# Designing a nanobody against a pentapeptide repeat protein

The target is a pentapeptide repeat protein from Microseira wollei.

Target sequence: MLNNADLRNAQLDGVKLVIADLSNADLTHASWRKAKLMGAILRDSNLSGADLSYADLSDADLRNAKLVGAKLVGANLSAADLSGADLSGANLEGAELSDAKL

Starting nanobody, numbered sequentially along the chain: QVQLVETGGGLVQPGGSLKLSCAASGSTSGIRIMGWYRQAPGKQRELVATMFYSGRIYSEDSVKGRFTISRDNAKNTVYLQMNSLKPEDTAVYYCNARVNGVRIYDYWGQGTQVTVSS

In silico complex, binder last:
Amino acid sequence: MLNNADLRNAQLDGVKLVIADLSNADLTHASWRKAKLMGAILRDSNLSGADLSYADLSDADLRNAKLVGAKLVGANLSAADLSGADLSGANLEGAELSDAKL
Amino acid sequence: QVQLVETGGGLVQPGGSLKLSCAASGSTSGIRIMGWYRQAPGKQRELVATMFYSGRIYSEDSVKGRFTISRDNAKNTVYLQMNSLKPEDTAVYYCNARVNGVRIYDYWGQGTQVTVSS
């Protein structure tokens, strides 16, 4: 269980955290490039300034997540729930958003 | 509250096949994830395969190409088709359902034994 975790600036490229509970976690400036986060629970988490480029976030729960200035280049956000998320300044170039809730 | 019932375990020879079934009952409308875990003697419980609400699936590398998760039209029953079984697949197989509302709740079945003779 990683809910409420402090993972600021963590180096997590390529990690596998499928269906992991990261709710309310502080993930600011963490690196998640190419991470496998299918179905991960990131509700109310802070991902501001995080690098999620090419991560698989399909089916993830990102409700009310802070993604301010996050890098989501080429990320798979298919079927992700981004309701209430703050995407101000996020880079979504090439991201897959099929069936995502915004 | 969600109740999960697994069926379909048994004894099989190497190379054989089994199909596991897990039926959910009770307050099932909030289920977002159903899947299969397994626990071999002396080992920790490990994820085997997951069915997301969207219909997307995930399978661990050790079973990919051999095991297939599927579900019924009502999205309350999941199946695990297990092909090309190896002695290393011997374990108790547990069904899991995750309800992801205000709080996250994981519900577990009682497990079904799969034994692959060596």

All structures and binding effects described here are computational predictions, and none was measured in an experiment.

## Trial 1: R98W + G101W

In the binder's CDR3, Arg98 hydrogen-bonds to the backbone of target Ile19, and the backbone of Gly101 bonds to target Arg43. What happens if both become tryptophan?

Result: Predicted affinity falls sharply. The variant has no reliable docked structure. Two bulky rings may crowd the loop, but their effects cannot be separated.

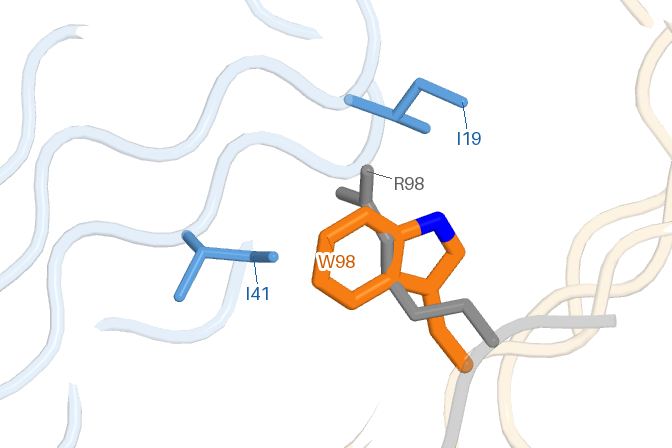
R98W beside target Ile19 and Ile41, with the old side chain gray, the new one orange and target residues blue. Throughout, dashed lines are the polar contacts of just the one model drawn; only those that persist from model to model count as bonds in the text.

## Trial 2: F52Y + Y58H + R98V

In CDR2, Phe52 rests against target Ile19, Met38, Gly39 and Asp59, while Tyr58 hydrogen-bonds to target Lys16 and lies against Val18 and Met38. How does the binder fare when both rings change and valine replaces Arg98, the partner of target Ile19?

Result: It is predicted to bind far worse, and its placement is uncertain. Disturbing both loops where they meet this largely hydrophobic patch may be too much.

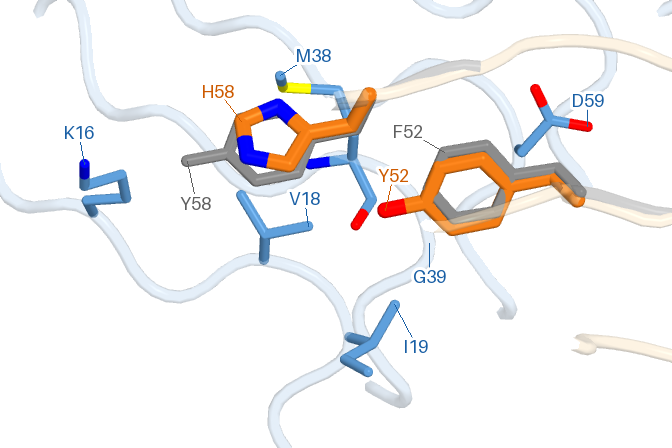
F52Y + Y58H laid onto the earlier design's pose, with target Lys16, Val18, Ile19, Met38, Gly39 and Asp59.

## Trial 3: S54A

Ser54 in CDR2 hydrogen-bonds to target Asp59. What does removing its hydroxyl do?

Result: Predicted binding is reduced. Ala54 only grazes Asp59, although binder Arg56 gains a hydrogen bond to target Ser58. A methyl group cannot donate a hydrogen bond to a carboxylate, which probably explains the loss.

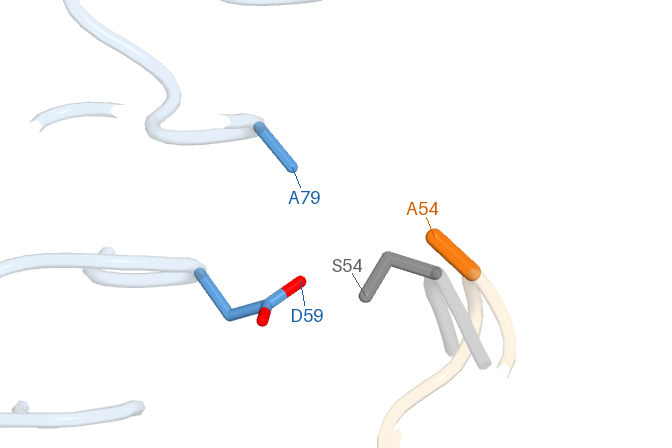
S54A with target Asp59 and Ala79.

## Trial 4: Y58E

Binder Tyr58 bonds to target Lys16 and covers Val18 and Met38. How does a negative charge near that lysine compare?

Result: The predicted effect is strongly negative, and no convincing complex emerges. Glutamate could in principle pair with lysine, but it likely makes a poor substitute for a ring on the hydrophobic surface alongside.

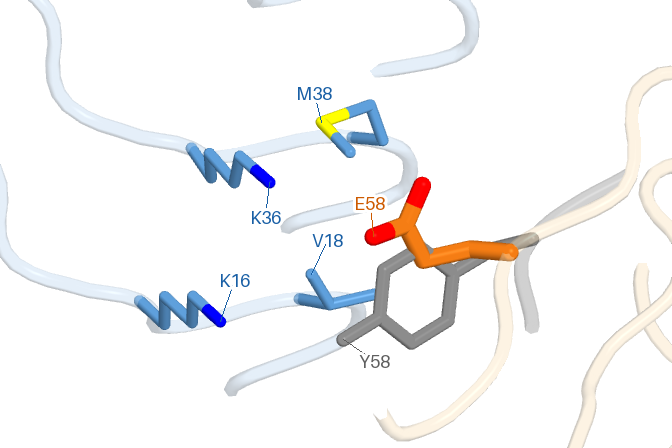
Y58E with target Lys16, Val18, Lys36 and Met38.

## Trial 5: F52L + R56H

Binder Phe52 spans target Ile19, Met38, Gly39 and Asp59, and Arg56 in CDR2 forms a salt bridge with Asp59. What follows from leucine and histidine in their places?

Result: The pair is predicted to weaken binding. Leu52 keeps Met38 and Asp59 but loses Ile19 and Gly39, and His56 hydrogen-bonds to Asp59. Binder Leu47 picks up target Val18, while binder Asn100 loses its backbone bond to target Arg63. Reduced coverage at 52 is a plausible cause, though it is not tested alone.

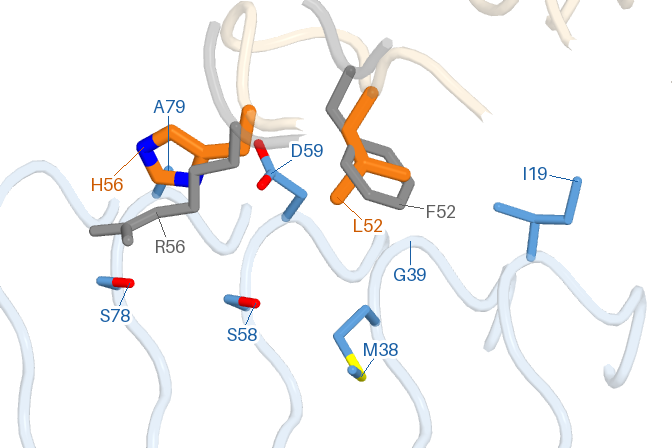
F52L + R56H with target Ile19, Met38, Gly39, Ser58, Asp59, Ser78 and Ala79.

## Trial 6: S54F

The starting design is still the current lead, with Ser54 bonded to target Asp59. What does a large hydrophobic ring do here?

Result: Predicted affinity falls. Phe54 reaches target Ala79 and binder Leu47 meets target Val18, but the hydrogen bond disappears, as does binder Ile33's contact with target Ile19. Small and large replacements both lose ground, suggesting that the hydroxyl matters.

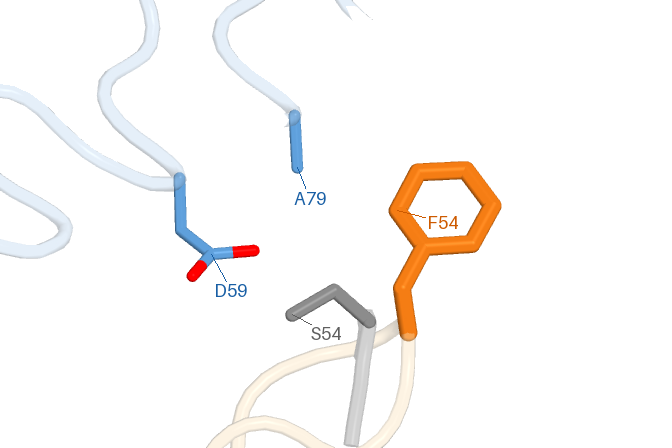
S54F with target Asp59 and Ala79.

## Trial 7: G101L

Binder Gly101 meets target Arg43 through a backbone hydrogen bond. What comes of giving it a leucine side chain?

Result: Predicted binding is improved, and this variant becomes the current lead. Leu101 merely brushes target Arg43 and Arg63, so its contacts do not explain the gain. Replacing a flexible glycine may steady CDR3.

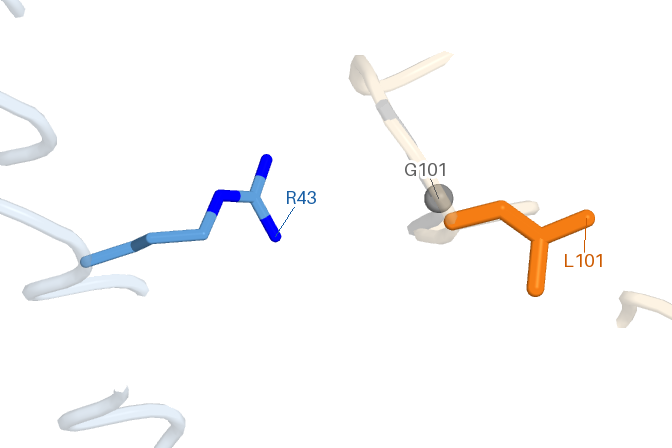
G101L with target Arg43.

## Trial 8: R98M

Binder Arg98 donates a hydrogen bond to the backbone of target Ile19. How does methionine, also long but uncharged, compare?

Result: The variant is predicted to bind worse than the current lead. Met98 makes only glancing contact with target Ile19 and Ile41. It seems to give up the polar interaction without supplying close packing in return.

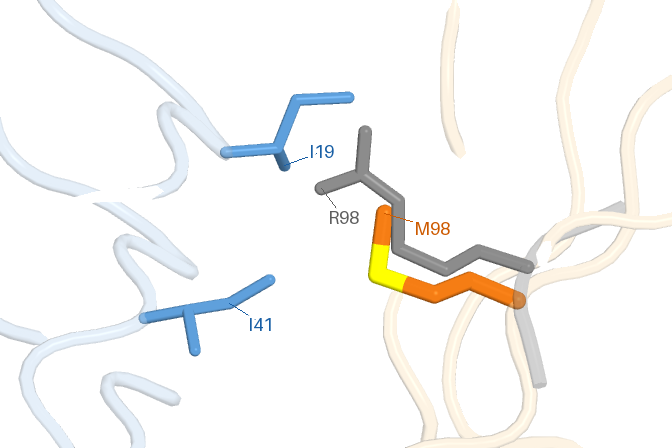
R98M with target Ile19 and Ile41.

## Trial 9: F52A + R56T + R98W

In the current lead, Phe52 covers the patch around target Met38, Arg56 pairs with target Asp59 and bonds to Ser78, and Arg98 bonds to the backbone of target Ile19. What if the first two shrink and the third becomes aromatic?

Result: Predicted binding is greatly reduced, with no trustworthy pose to inspect. Stripping a central ring along with both arginines likely removes too much of the interface.

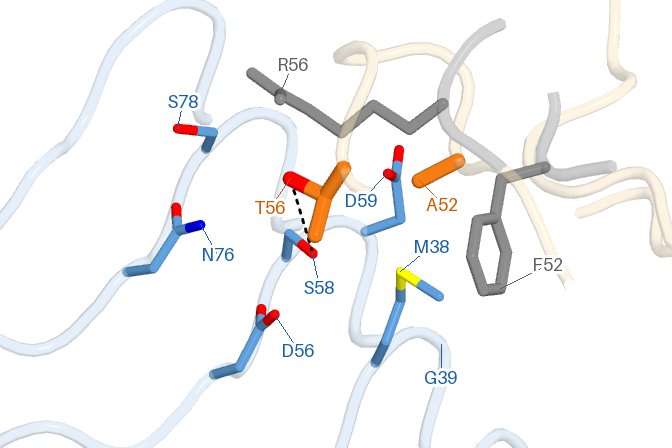
F52A + R56T with target Met38, Gly39, Asp56, Ser58, Asp59, Asn76 and Ser78.

## Trial 10: G30S + N100R + V102A

Gly30 in CDR1 has no lasting contact with the target. In CDR3, Asn100 hydrogen-bonds to target Arg43 and Asp61, and Val102's backbone bonds to Arg43. How do these substitutions play out?

Result: Together they are predicted to weaken binding substantially. Ser30 stays out of contact, Ala102 keeps the backbone bond, and the binder's own Asp61 gains a salt bridge with target Lys16. Arg100 leans on target Asp61 without Asn100's hydrogen bonds. Its positive charge may sit poorly near target Arg43 and Arg63, though the other substitutions could contribute.

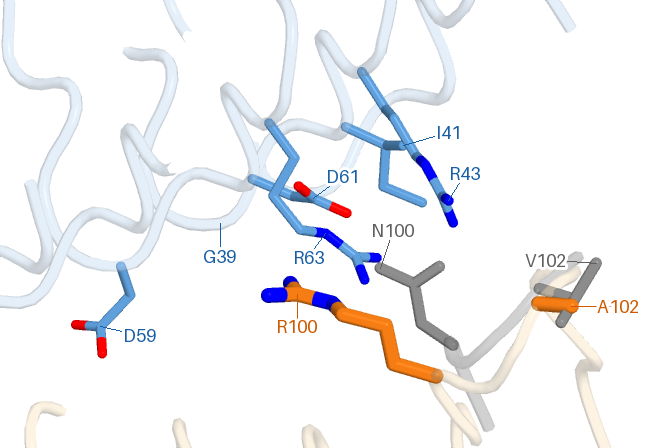
N100R + V102A with target Gly39, Ile41, Arg43, Asp59, Asp61 and Arg63.

## Trial 11: R56H + I57Y

Binder Arg56 engages target Asp59 and Ser78, while its CDR2 neighbor Ile57 makes no steady target contact. What do rings at both positions bring?

Result: Predicted affinity rises, and both substitutions join Leu101 in the current lead. His56 hydrogen-bonds to Asp59 and nestles against it and Ser78, so the salt bridge appears dispensable. Tyr57 stays off the target but might shape the loop. R56H also appeared in trial 5, which casts more suspicion on F52L there, yet neither trial isolates the histidine.

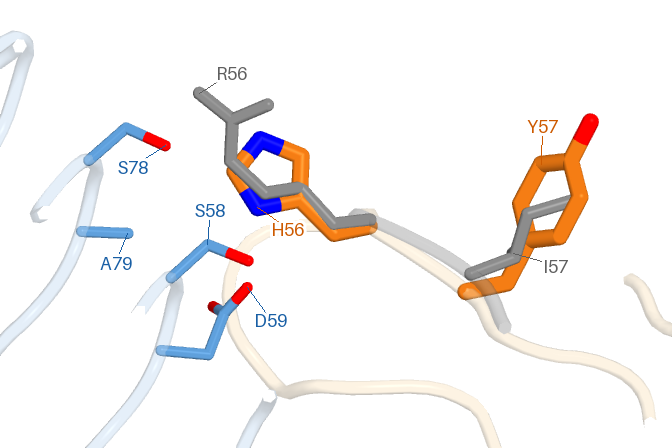
R56H + I57Y with target Ser58, Asp59, Ser78 and Ala79.

## Trial 12: M34R

Met34 in CDR1 has no consistent contact with the target. Does a charge here matter?

Result: Predicted binding is essentially unchanged, so the current lead keeps Met34. Arg34 also stays clear of the target, which likely accounts for the lack of effect.

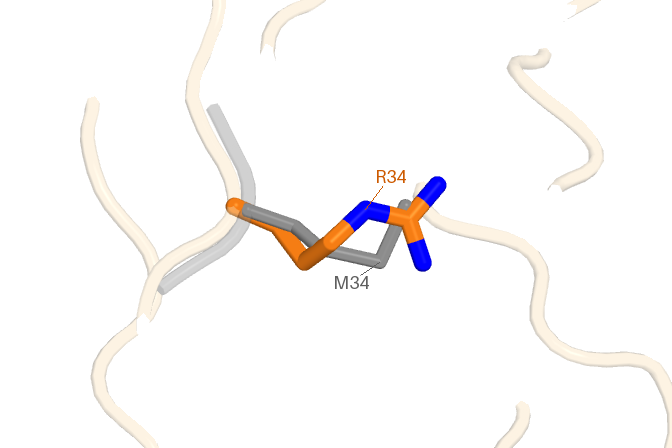
M34R, with no target residue close enough to be drawn.

## Trial 13: F52T + Y58F + N100S

In the current lead, Phe52 touches target Ile19, Met38, Gly39 and Asp59, Tyr58 lies on Val18 and Met38, and Asn100 bonds to Arg43, Asp61 and, through its backbone, Arg63. What does trimming each side chain do?

Result: The predicted effect is negative. Thr52 keeps Met38 and hydrogen-bonds to Asp59 but misses Ile19 and Gly39. Phe58 touches Lys16 and Val18, and Ser100 makes only a backbone bond to Arg43. Binder His56 adds target Met38 and Ser58, while binder Leu47 loses target Ile19. As in trial 5, thinner coverage of Ile19 may be part of the cost.

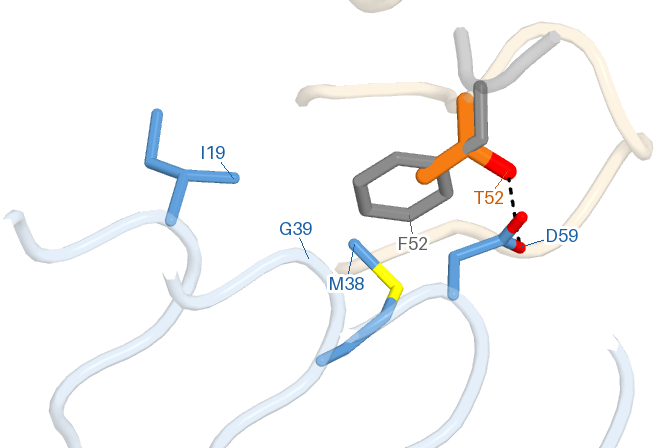
F52T with target Ile19, Met38, Gly39 and Asp59.

## Trial 14: H56S + N100Y

Binder His56 sits against target Asp59 and Ser78, and Asn100 bonds to target Arg43, Asp61 and Arg63. What if one shrinks while the other grows?

Result: Predicted affinity drops steeply. Ser56 hardly reaches Asp59, although binder Ser54 gains a backbone bond to it. Tyr100 bonds to the backbone of target Gly39 and presses on Ile41 and Asp61. Meanwhile binder Leu101 loses its backbone bond to target Arg63, and binder Ile104 leaves target Asp21, suggesting that the large ring displaces CDR3.

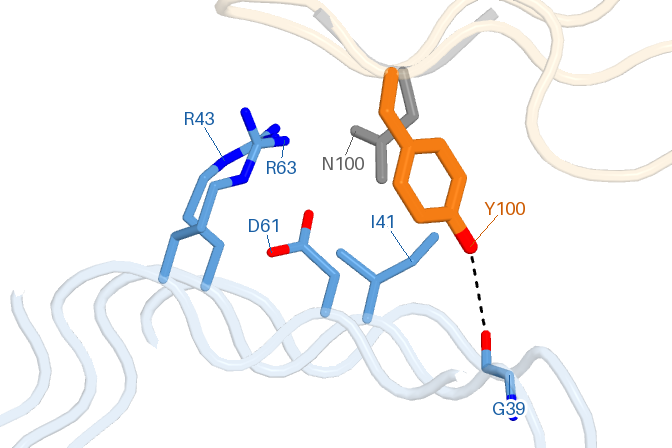
N100Y with target Gly39, Ile41, Arg43, Asp61 and Arg63.

## Trial 15: R98L + N100Y

Binder Arg98 bonds to the backbone of target Ile19, and Asn100 to target Arg43, Asp61 and Arg63. How does tyrosine at 100 fare alongside leucine at 98?

Result: This design is predicted to bind much worse than the current lead. Leu98 finds no stable contact, and Tyr100 rests only on target Asp61. Binder Leu101 and Ile104 lose the same contacts as in trial 14. That repetition points toward Tyr100, though Leu98 may add to the loss.

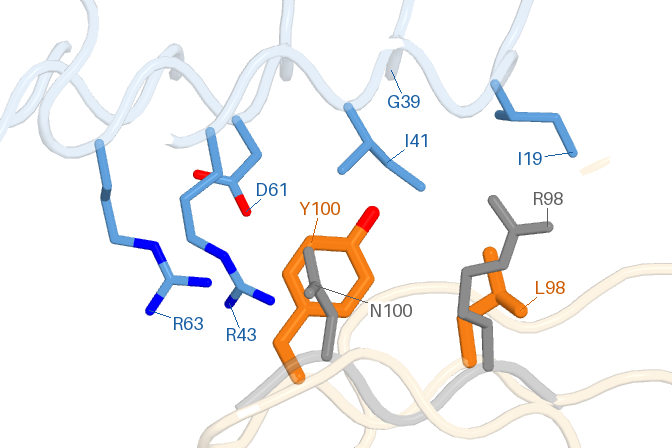
N100Y + R98L with target Ile19, Gly39, Ile41, Arg43, Asp61 and Arg63.

## Trial 16: R98K + N100L + I104T

Binder Arg98 and Asn100 make the same hydrogen bonds as before, and Ile104, also in CDR3, touches target Asp21 and Ile41. What do lysine, leucine and threonine make of this surface?

Result: The combination is predicted to strengthen binding and becomes the current lead. Lys98 lies against target Ile19, while Leu100 and Thr104 both meet Ile41. The hydrogen bonds of Arg98 and Asn100 are gone, so they are not indispensable. Leucine may cover Ile41 without tyrosine's bulk, and lysine keeps a long, positive side chain, but no single substitution can take the credit.

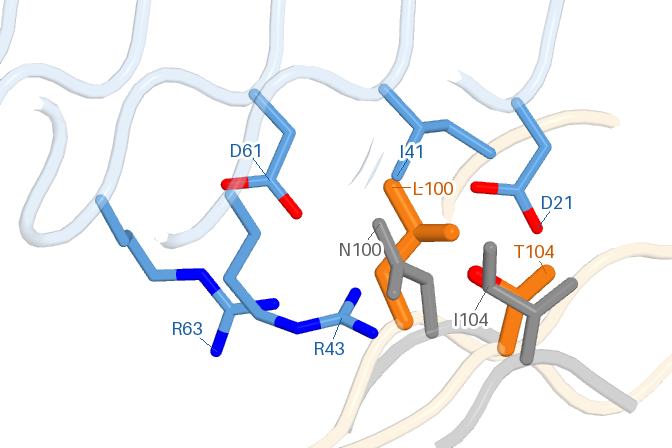
N100L + I104T with target Asp21, Ile41, Arg43, Asp61 and Arg63.

## The final design

The best design overall carries R56H + I57Y + R98K + N100L + G101L + I104T. It is predicted to bind far better than the start, and its interface is modelled with confidence.

Final sequence: QVQLVETGGGLVQPGGSLKLSCAASGSTSGIRIMGWYRQAPGKQRELVATMFYSGHYYSEDSVKGRFTISRDNAKNTVYLQMNSLKPEDTAVYYCNAKVLLVRTYDYWGQGTQVTVSS

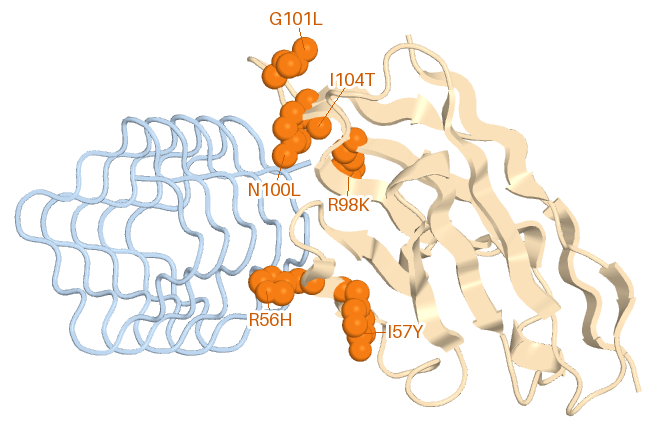
The whole final complex, with the target pale blue, the binder pale orange and side chains that differ from the start as orange spheres.

## What does this target want from a binder?

The predictions favor covering the hydrophobic patch of target Val18, Ile19 and Met38 with binder Phe52 and Tyr58, supported by Ile33 and Leu47. At its edge, Tyr58 and framework Glu60 engage target Lys16. Every variant that changes either ring fares worse, although only Y58E is tested alone.

At target Asp59, they favor hydrogen-bond donors: a small serine at binder position 54 and histidine at 56, the latter introduced together with Tyr57.

In CDR3, they favor a long, positive side chain at 98 against target Ile19, and the moderately sized Leu100 and Thr104 against target Ile41, a combination tested only as a set. Leucine is preferred to glycine at 101, and the backbones of binder residues 101 and 102 bond to target Arg63 and Arg43, respectively.

The predictions argue against nonpolar residues at 54, glutamate at 58 and methionine at 98. With less certainty, because other substitutions accompany them, they also disfavor smaller residues at 52, serine or threonine at 56, other hydrophobic residues at 98, tyrosine or arginine at 100, and tryptophan at 101.